Nanobody substitutions against an MJ0042 family finger-like protein

The surface this nanobody covers is a patch of loops and short strands, mixing prolines, hydrophobic side chains and charges, on an MJ0042 family finger-like domain-containing protein from Micromonosporaceae. None of these binders has been made or assayed; all structures and binding effects are predictions.

Target: MPPDMRLRCTVCGQDYLAPYRNTVNGERFLLCAECDSVWLPGDDTSRPSGHSLSTVFAGHQFRPDEGDWDLIEPVPDGG

Starting nanobody: QVQLQESGGGLVQAGGSLRLSCAASGNTSSIFADGWYRQAPGKERELVAGIYGGVFTYYADSVKGRFTISRDNAKNTVYLQMNSLKPEDTAVYYCAVLLLRGRSMSDTDIYWGQGTQVTVSS

The predicted pose of the binder on its target:
């Protein structure tokens, strides 16, 4: 059987990583939606992340009804 | 719903280079990852390289530093640049794409190309 292309989260082990974009600065990252761990371009996904959504948006001035998840969007490669 | 067409395979001397292309057509908007697999005679198909969200890359240890995966989103085409080729790289190379069927990453489909032969002579 061919190996699975999906990247499993090396922090929590409970979900796969999906590509997202930071809508504030345009930067792409991989995110585990289960534990909010983040891998930036150049990070090694086989190792636990040193980043999370909260560290990505540290210093951001949120509106009262705004959270980290409101500032990101999924990034498909096609289309 | 997605059709994949590989090209760029062939016969090359050891130490040489080839560039594989995989053009996707059909319902391509849900593709979130592209990969290249290879299968040598009598061996299981193995993942060689992957690209996720157009920028994040994976490589098998046997090809790191020699192969580069990239994607042209405007053409819906993924490439595998293969340098410093060795006879052990001889295989049929298959492109593959992952599509989300629904909202969960567990709910994905894989589509395969028909394969392109790469032969590296010593």

Numbering is sequential along each chain. Every substitution is in the binder, and each candidate is compared with the baseline, the best design so far.

The first candidate, D34Y/Y52D, is expected to reduce affinity. In the starting design, Y52 in CDR2 lies against target M5 and L7 and hydrogen bonds to the M5 backbone, while D34 in CDR1 sits near the like charge of target D77. The candidate has no reliable modelled pose. Putting a charge beside hydrophobic residues may cost more than relieving the repulsion gains.

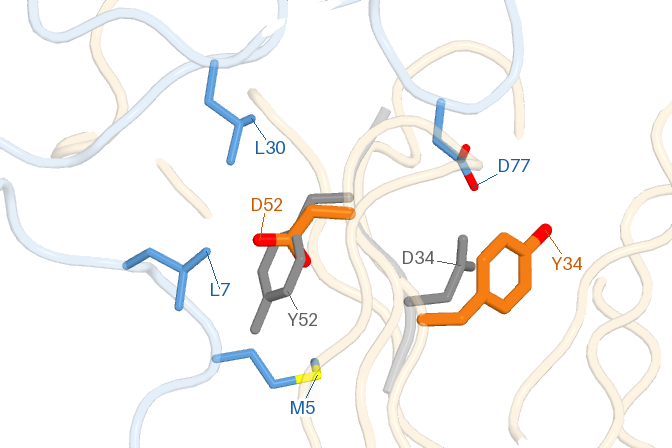
D34Y/Y52D near target M5, L7, L30 and D77, with old side chains gray, new ones orange and target residues blue. The close-ups each come from a single predicted structure, whose polar contacts are dashed; only those that persist from model to model count as bonds in the text.

Predicted affinity is also lower with Y52K alone, and again the pose is uncertain. Lysine has a long aliphatic stem but no ring, so the inference is that target M5 and L7 prefer tyrosine's broad, uncharged face.

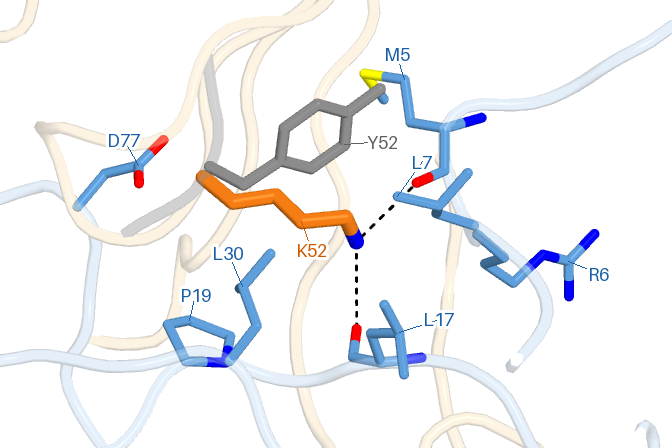
Y52K with target M5, L7, L17 and L30.

I51V/S106G leaves predicted affinity about the same. Position 51 in CDR2 only grazes target D77, before and after. In CDR3, S106 brushes target R6 and Y16, whereas glycine brushes just R6, and binder M105 loses its packing with Y16. Neither original side chain seems to contribute much.

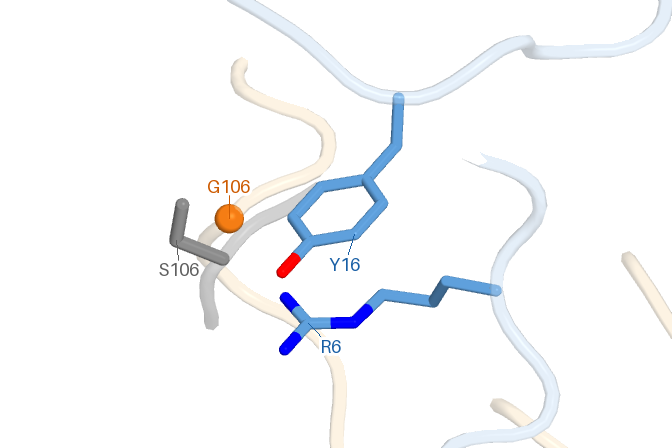
S106G beside target R6 and Y16.

With T108N in CDR3, little change in affinity is expected. A faint contact with target R6 disappears. Binder R103 and S104 gain hydrogen bonds to target Y20 and D15, while binder Y37, M105 and W112 lose interactions with target P3, R6 and P2, respectively. These changes may roughly cancel.

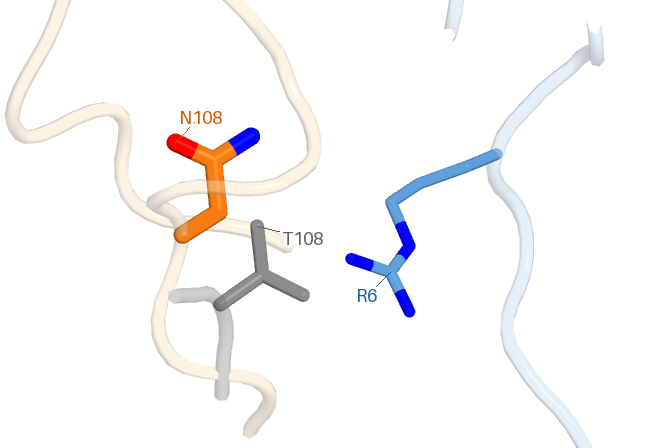
T108N beside target R6.

F32V/D34Y, both in CDR1, is likewise predicted to be about neutral. Valine settles against target P19, which phenylalanine only skimmed, and Y34 removes the repulsion with target D77, but binder A33 loses its backbone hydrogen bond to D77. Since D34Y is tolerated here, Y52D is the likelier culprit in the first candidate.

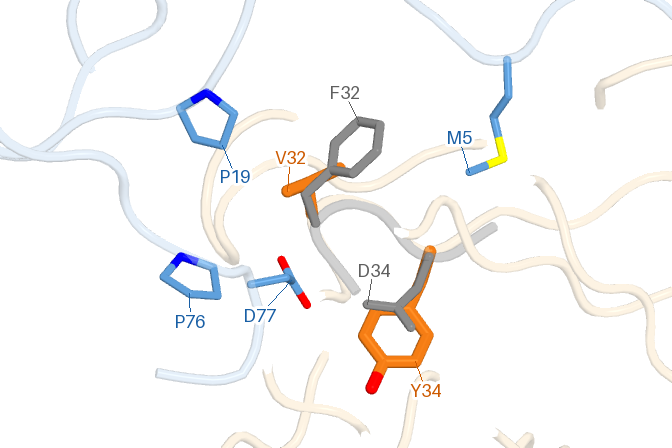
F32V/D34Y with target M5, P19, P76 and D77.

Predicted affinity holds roughly steady with S29G/F56S. Position 29 in CDR1 stays at the fringe of target P76. In CDR2, F56 spreads over target R28, F29, L30, L40 and P41, and serine retains only L30. The contacts do not explain why losing so much packing costs so little.

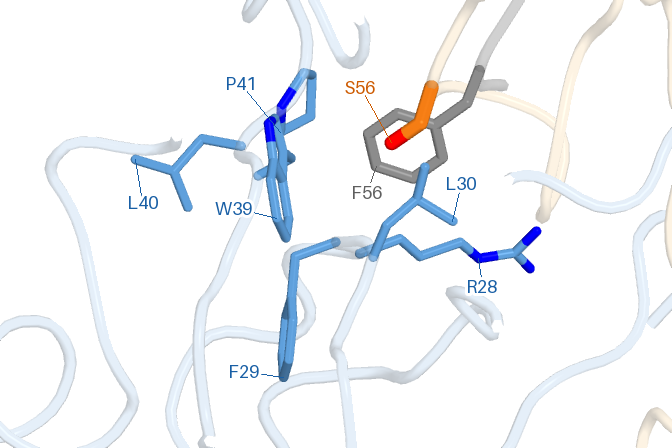
F56S with target R28, F29, L30, L40 and P41.

Y52V/F56I is expected to reduce affinity, and its placement on the target is unclear. Both CDR2 rings become smaller, branched side chains. Given the earlier tolerance of serine at 56, suspicion falls on valine at 52, which lacks tyrosine's reach and hydroxyl.

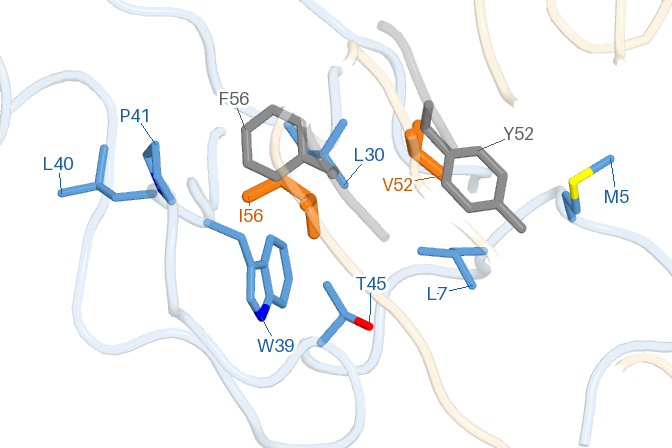
Y52V/F56I with target M5, L7, L30, W39 and P41.

For G53L/S106R, predicted affinity is higher, and this becomes the baseline. L53 in CDR2 keeps glycine's backbone hydrogen bond to target R28 and adds packing against P19 and R28. R106 in CDR3 forms a salt bridge with target D15. The pose shifts: binder F32 reaches target L30 and binder F56 reaches W39, while the hydrogen bonds from binder residues 31, 33 and 53 to target D77 vanish, along with the D34 repulsion. Added hydrophobic contact and charge pairing are both plausible causes, and this candidate cannot separate them.

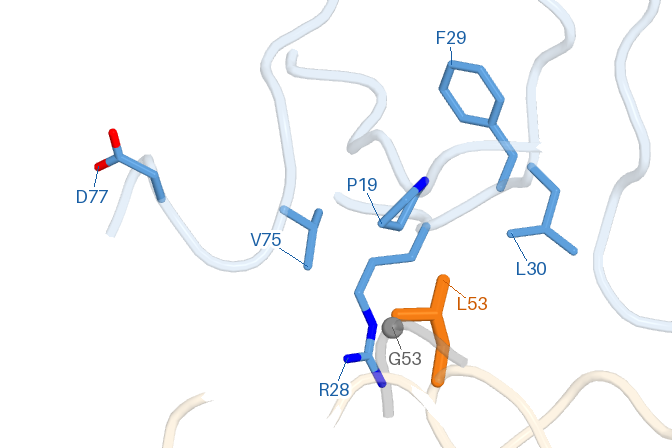
G53L with target P19, R28, L30 and D77.

Y52M/V97Y lowers predicted affinity. Methionine leans toward target L30, giving up tyrosine's contacts with M5 and L7, and binder L53 loses its hydrogen bond to target R28. Position 97 in CDR3 hardly meets target M5 either way. This suggests that hydrophobicity alone is insufficient at 52.

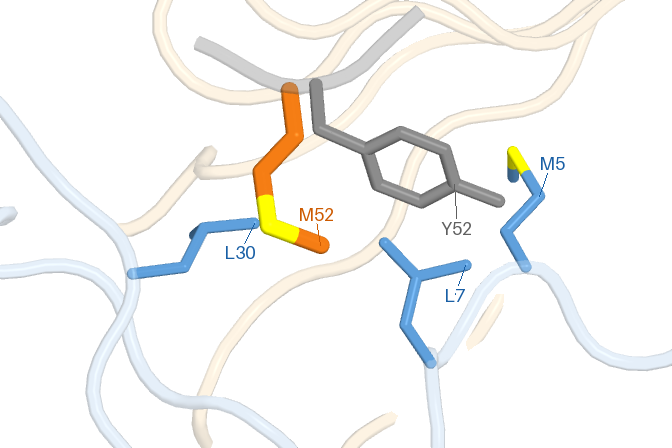
Y52M with target M5, L7 and L30.

M105V is expected to enhance affinity and is carried forward. This CDR3 position keeps its backbone hydrogen bond to target R6 and its packing with R6, Y16 and A18, while binder L53 gains contact with target L30. Valine may hold the same site with less flexibility to lose, and its branching suits an extended backbone.

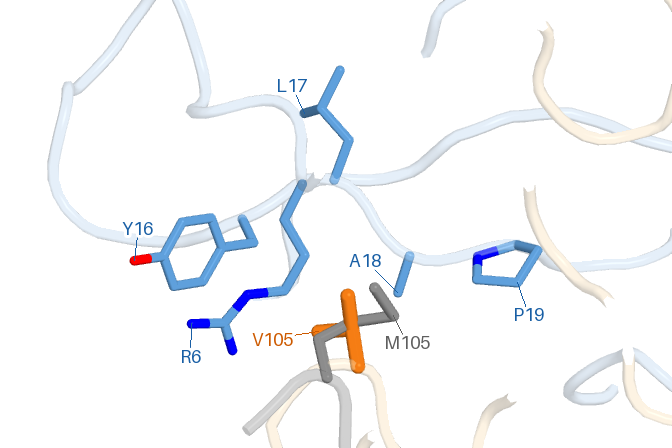
M105V with target R6, Y16 and A18.

With F32Y, predicted affinity is lower. F32 in CDR1 now rests between target P19 and L30. Tyrosine keeps P19 and hydrogen bonds to the target's L17 backbone, but leaves L30. The new bond apparently does not repay the lost packing and the cost of taking a hydroxyl out of water.

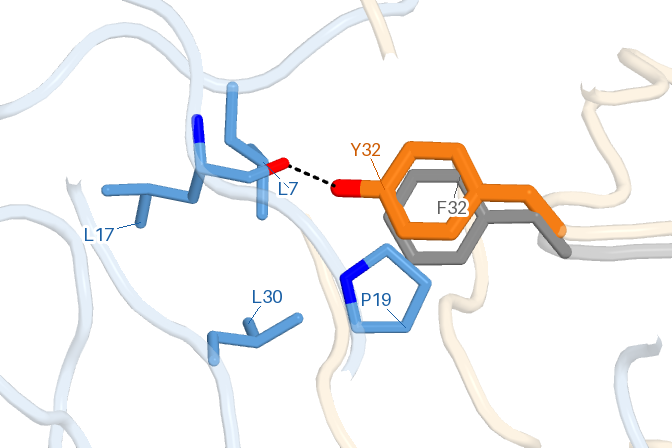
F32Y with target L7, L17, P19 and L30.

L100W/R103M, both in CDR3, is expected to reduce affinity sharply. Tryptophan keeps leucine's contact with target P19 and trades P76 for P74, while methionine loses arginine's hold on P74. Binder F32 and L53 also come away from target L30, and binder F56 from W39. The bulky indole may disturb the seating of the neighbouring loops, though either substitution could be responsible.

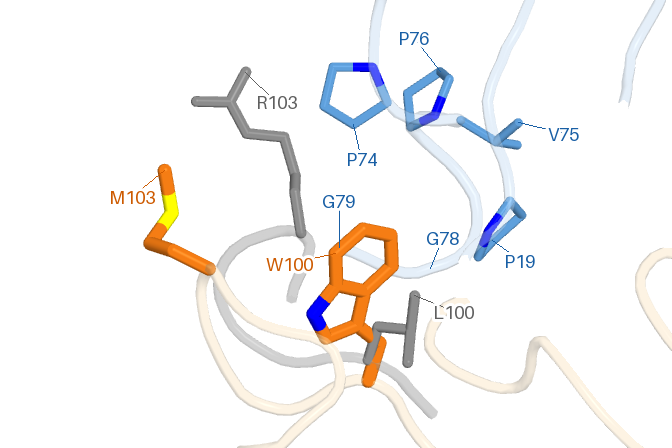
L100W/R103M with target P19, P74 and P76.

A33Y brings a large drop in predicted affinity. The CDR1 alanine sits just within reach of target M5, and with tyrosine no dependable pose emerges. There is probably too little room for a ring.

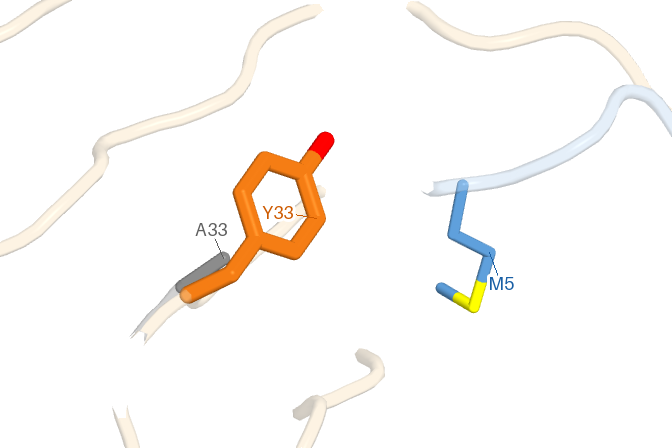
A33Y beside target M5.

Predicted affinity falls with F32Y/R103L. Y32 again exchanges target L30 for a hydrogen bond to the L17 backbone. L103 keeps arginine's contact with target P74 and adds P76, but this extra nonpolar contact does not rescue the tyrosine.

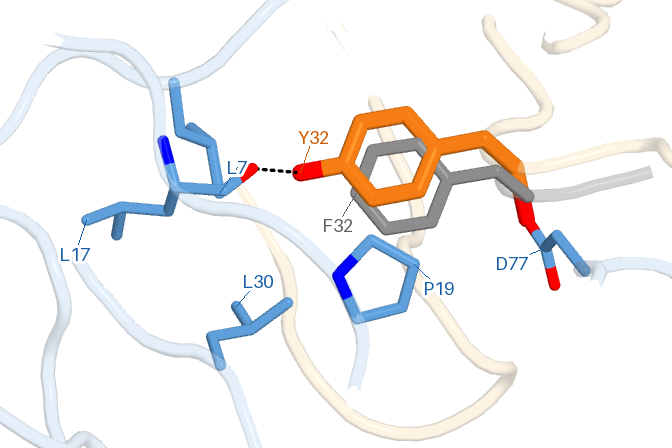
F32Y with target L17, P19 and L30.

For F32Y/V105T, predicted affinity is far lower. Y32 behaves as before. T105 keeps the backbone hydrogen bond to target R6 and the contact with A18, but loses packing with R6 and Y16. Threonine is shaped like valine with a hydroxyl replacing a methyl, so the steeper fall than with F32Y alone suggests that this site prefers a nonpolar side chain.

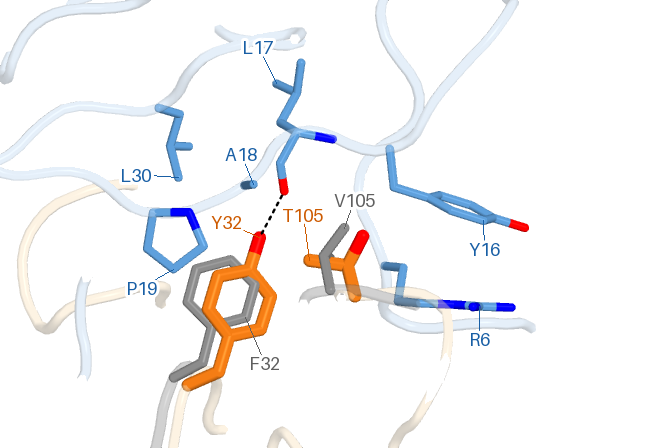
F32Y/V105T with target R6, Y16, A18, P19 and L30.

V55I/T108N is expected to enhance affinity and becomes the baseline. V55 in CDR2 has no consistent contact in the current pose, whereas the longer isoleucine reaches target P41. Position 108 stays marginal, near target R6. Binder A33 closes onto target M5 as binder L47 and L98 withdraw, and L53 leaves target L30. T108N was neutral earlier, which points to I55, although that was a different background.

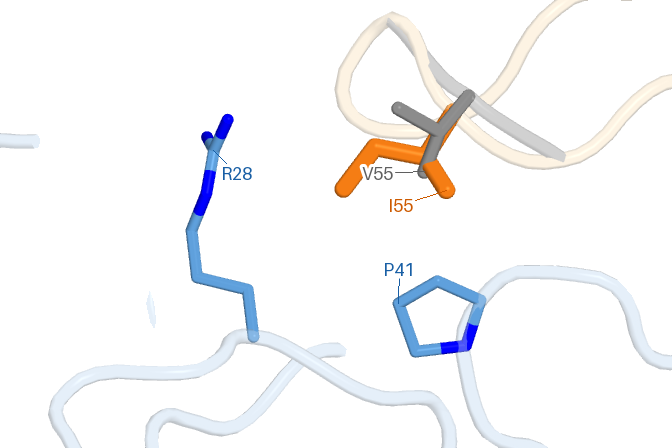
V55I with target R28 and P41.

A33V/D34V reduces predicted affinity. Both CDR1 positions keep their relation to target M5, close for 33 and slight for 34. However, binder F32 moves from target P19 and L30 to P76, and the hydrogen bond from binder Y52 switches from the target's M5 backbone to that of L7. Branching in this stretch may displace the rings, consistent with limited room at 33.

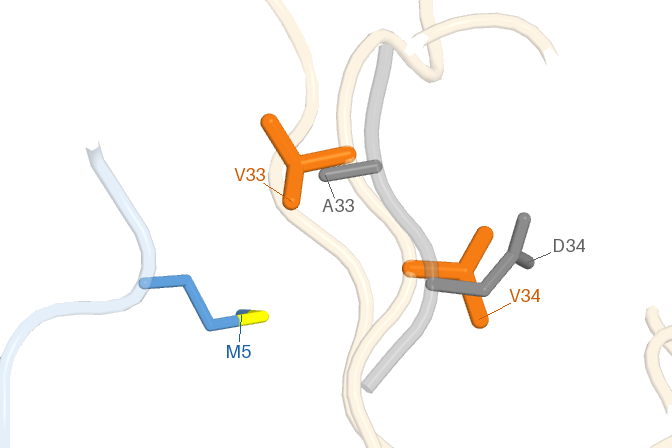
A33V/D34V beside target M5.

With R106G, a much lower affinity is predicted. The CDR3 salt bridge to target D15 is gone, leaving a faint touch on R6, and binder A33 and W112 lose contact with target M5 and P2. Glycine was tolerated when it replaced serine here, so the loss most likely reflects arginine's charge and reach.

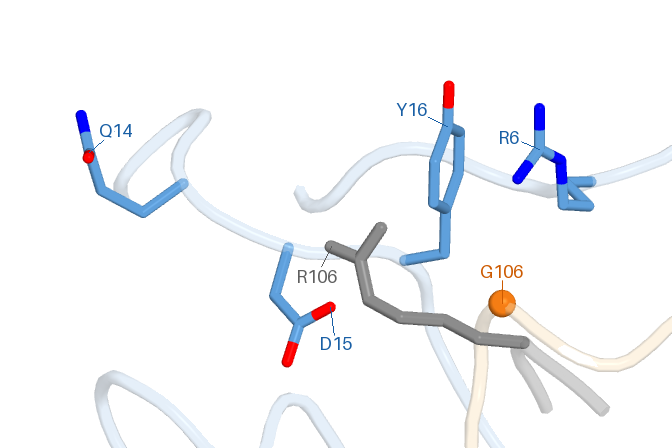
R106G with target R6, Q14, D15 and Y16.

The best design overall carries G53L/V55I/M105V/S106R/T108N. Its predicted affinity is far higher than that of the start, and its interface is modelled with confidence.

Final nanobody: QVQLQESGGGLVQAGGSLRLSCAASGNTSSIFADGWYRQAPGKERELVAGIYLGIFTYYADSVKGRFTISRDNAKNTVYLQMNSLKPEDTAVYYCAVLLLRGRSVRDNDIYWGQGTQVTVSS

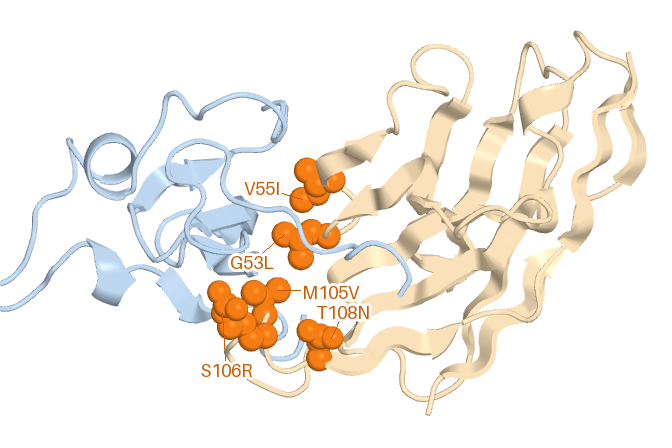
The final complex, with the target pale blue, the binder pale orange and side chains that differ from the start as orange spheres.

Against this target, the predictions favor hydrophobic packing anchored by a salt bridge. The clearest preferences are for binder Y52 against target M5 and L7, R106 opposite target D15, and a compact, nonpolar V105 against target R6 and A18. They also favor phenylalanine at 32 between target P19 and L30, and alanine at 33 beside M5.

Leucine at 53, against target P19 and R28, and isoleucine at 55, against P41, fit the same picture, though each arrived with another substitution. Binder F56 covers a broad patch around target L30 and W39, but was replaceable in the starting pose. Binder L100 and R103 meet target P19 and P74, and framework Y37 and W112 cover the target's N-terminus.

The predictions argue against replacing Y52, removing the charge at 106, adding hydroxyls at 32 or 105, enlarging 33, or combining tryptophan at 100 with methionine at 103. A new hydrogen bond is not necessarily a predicted gain here when it comes at the expense of hydrophobic packing.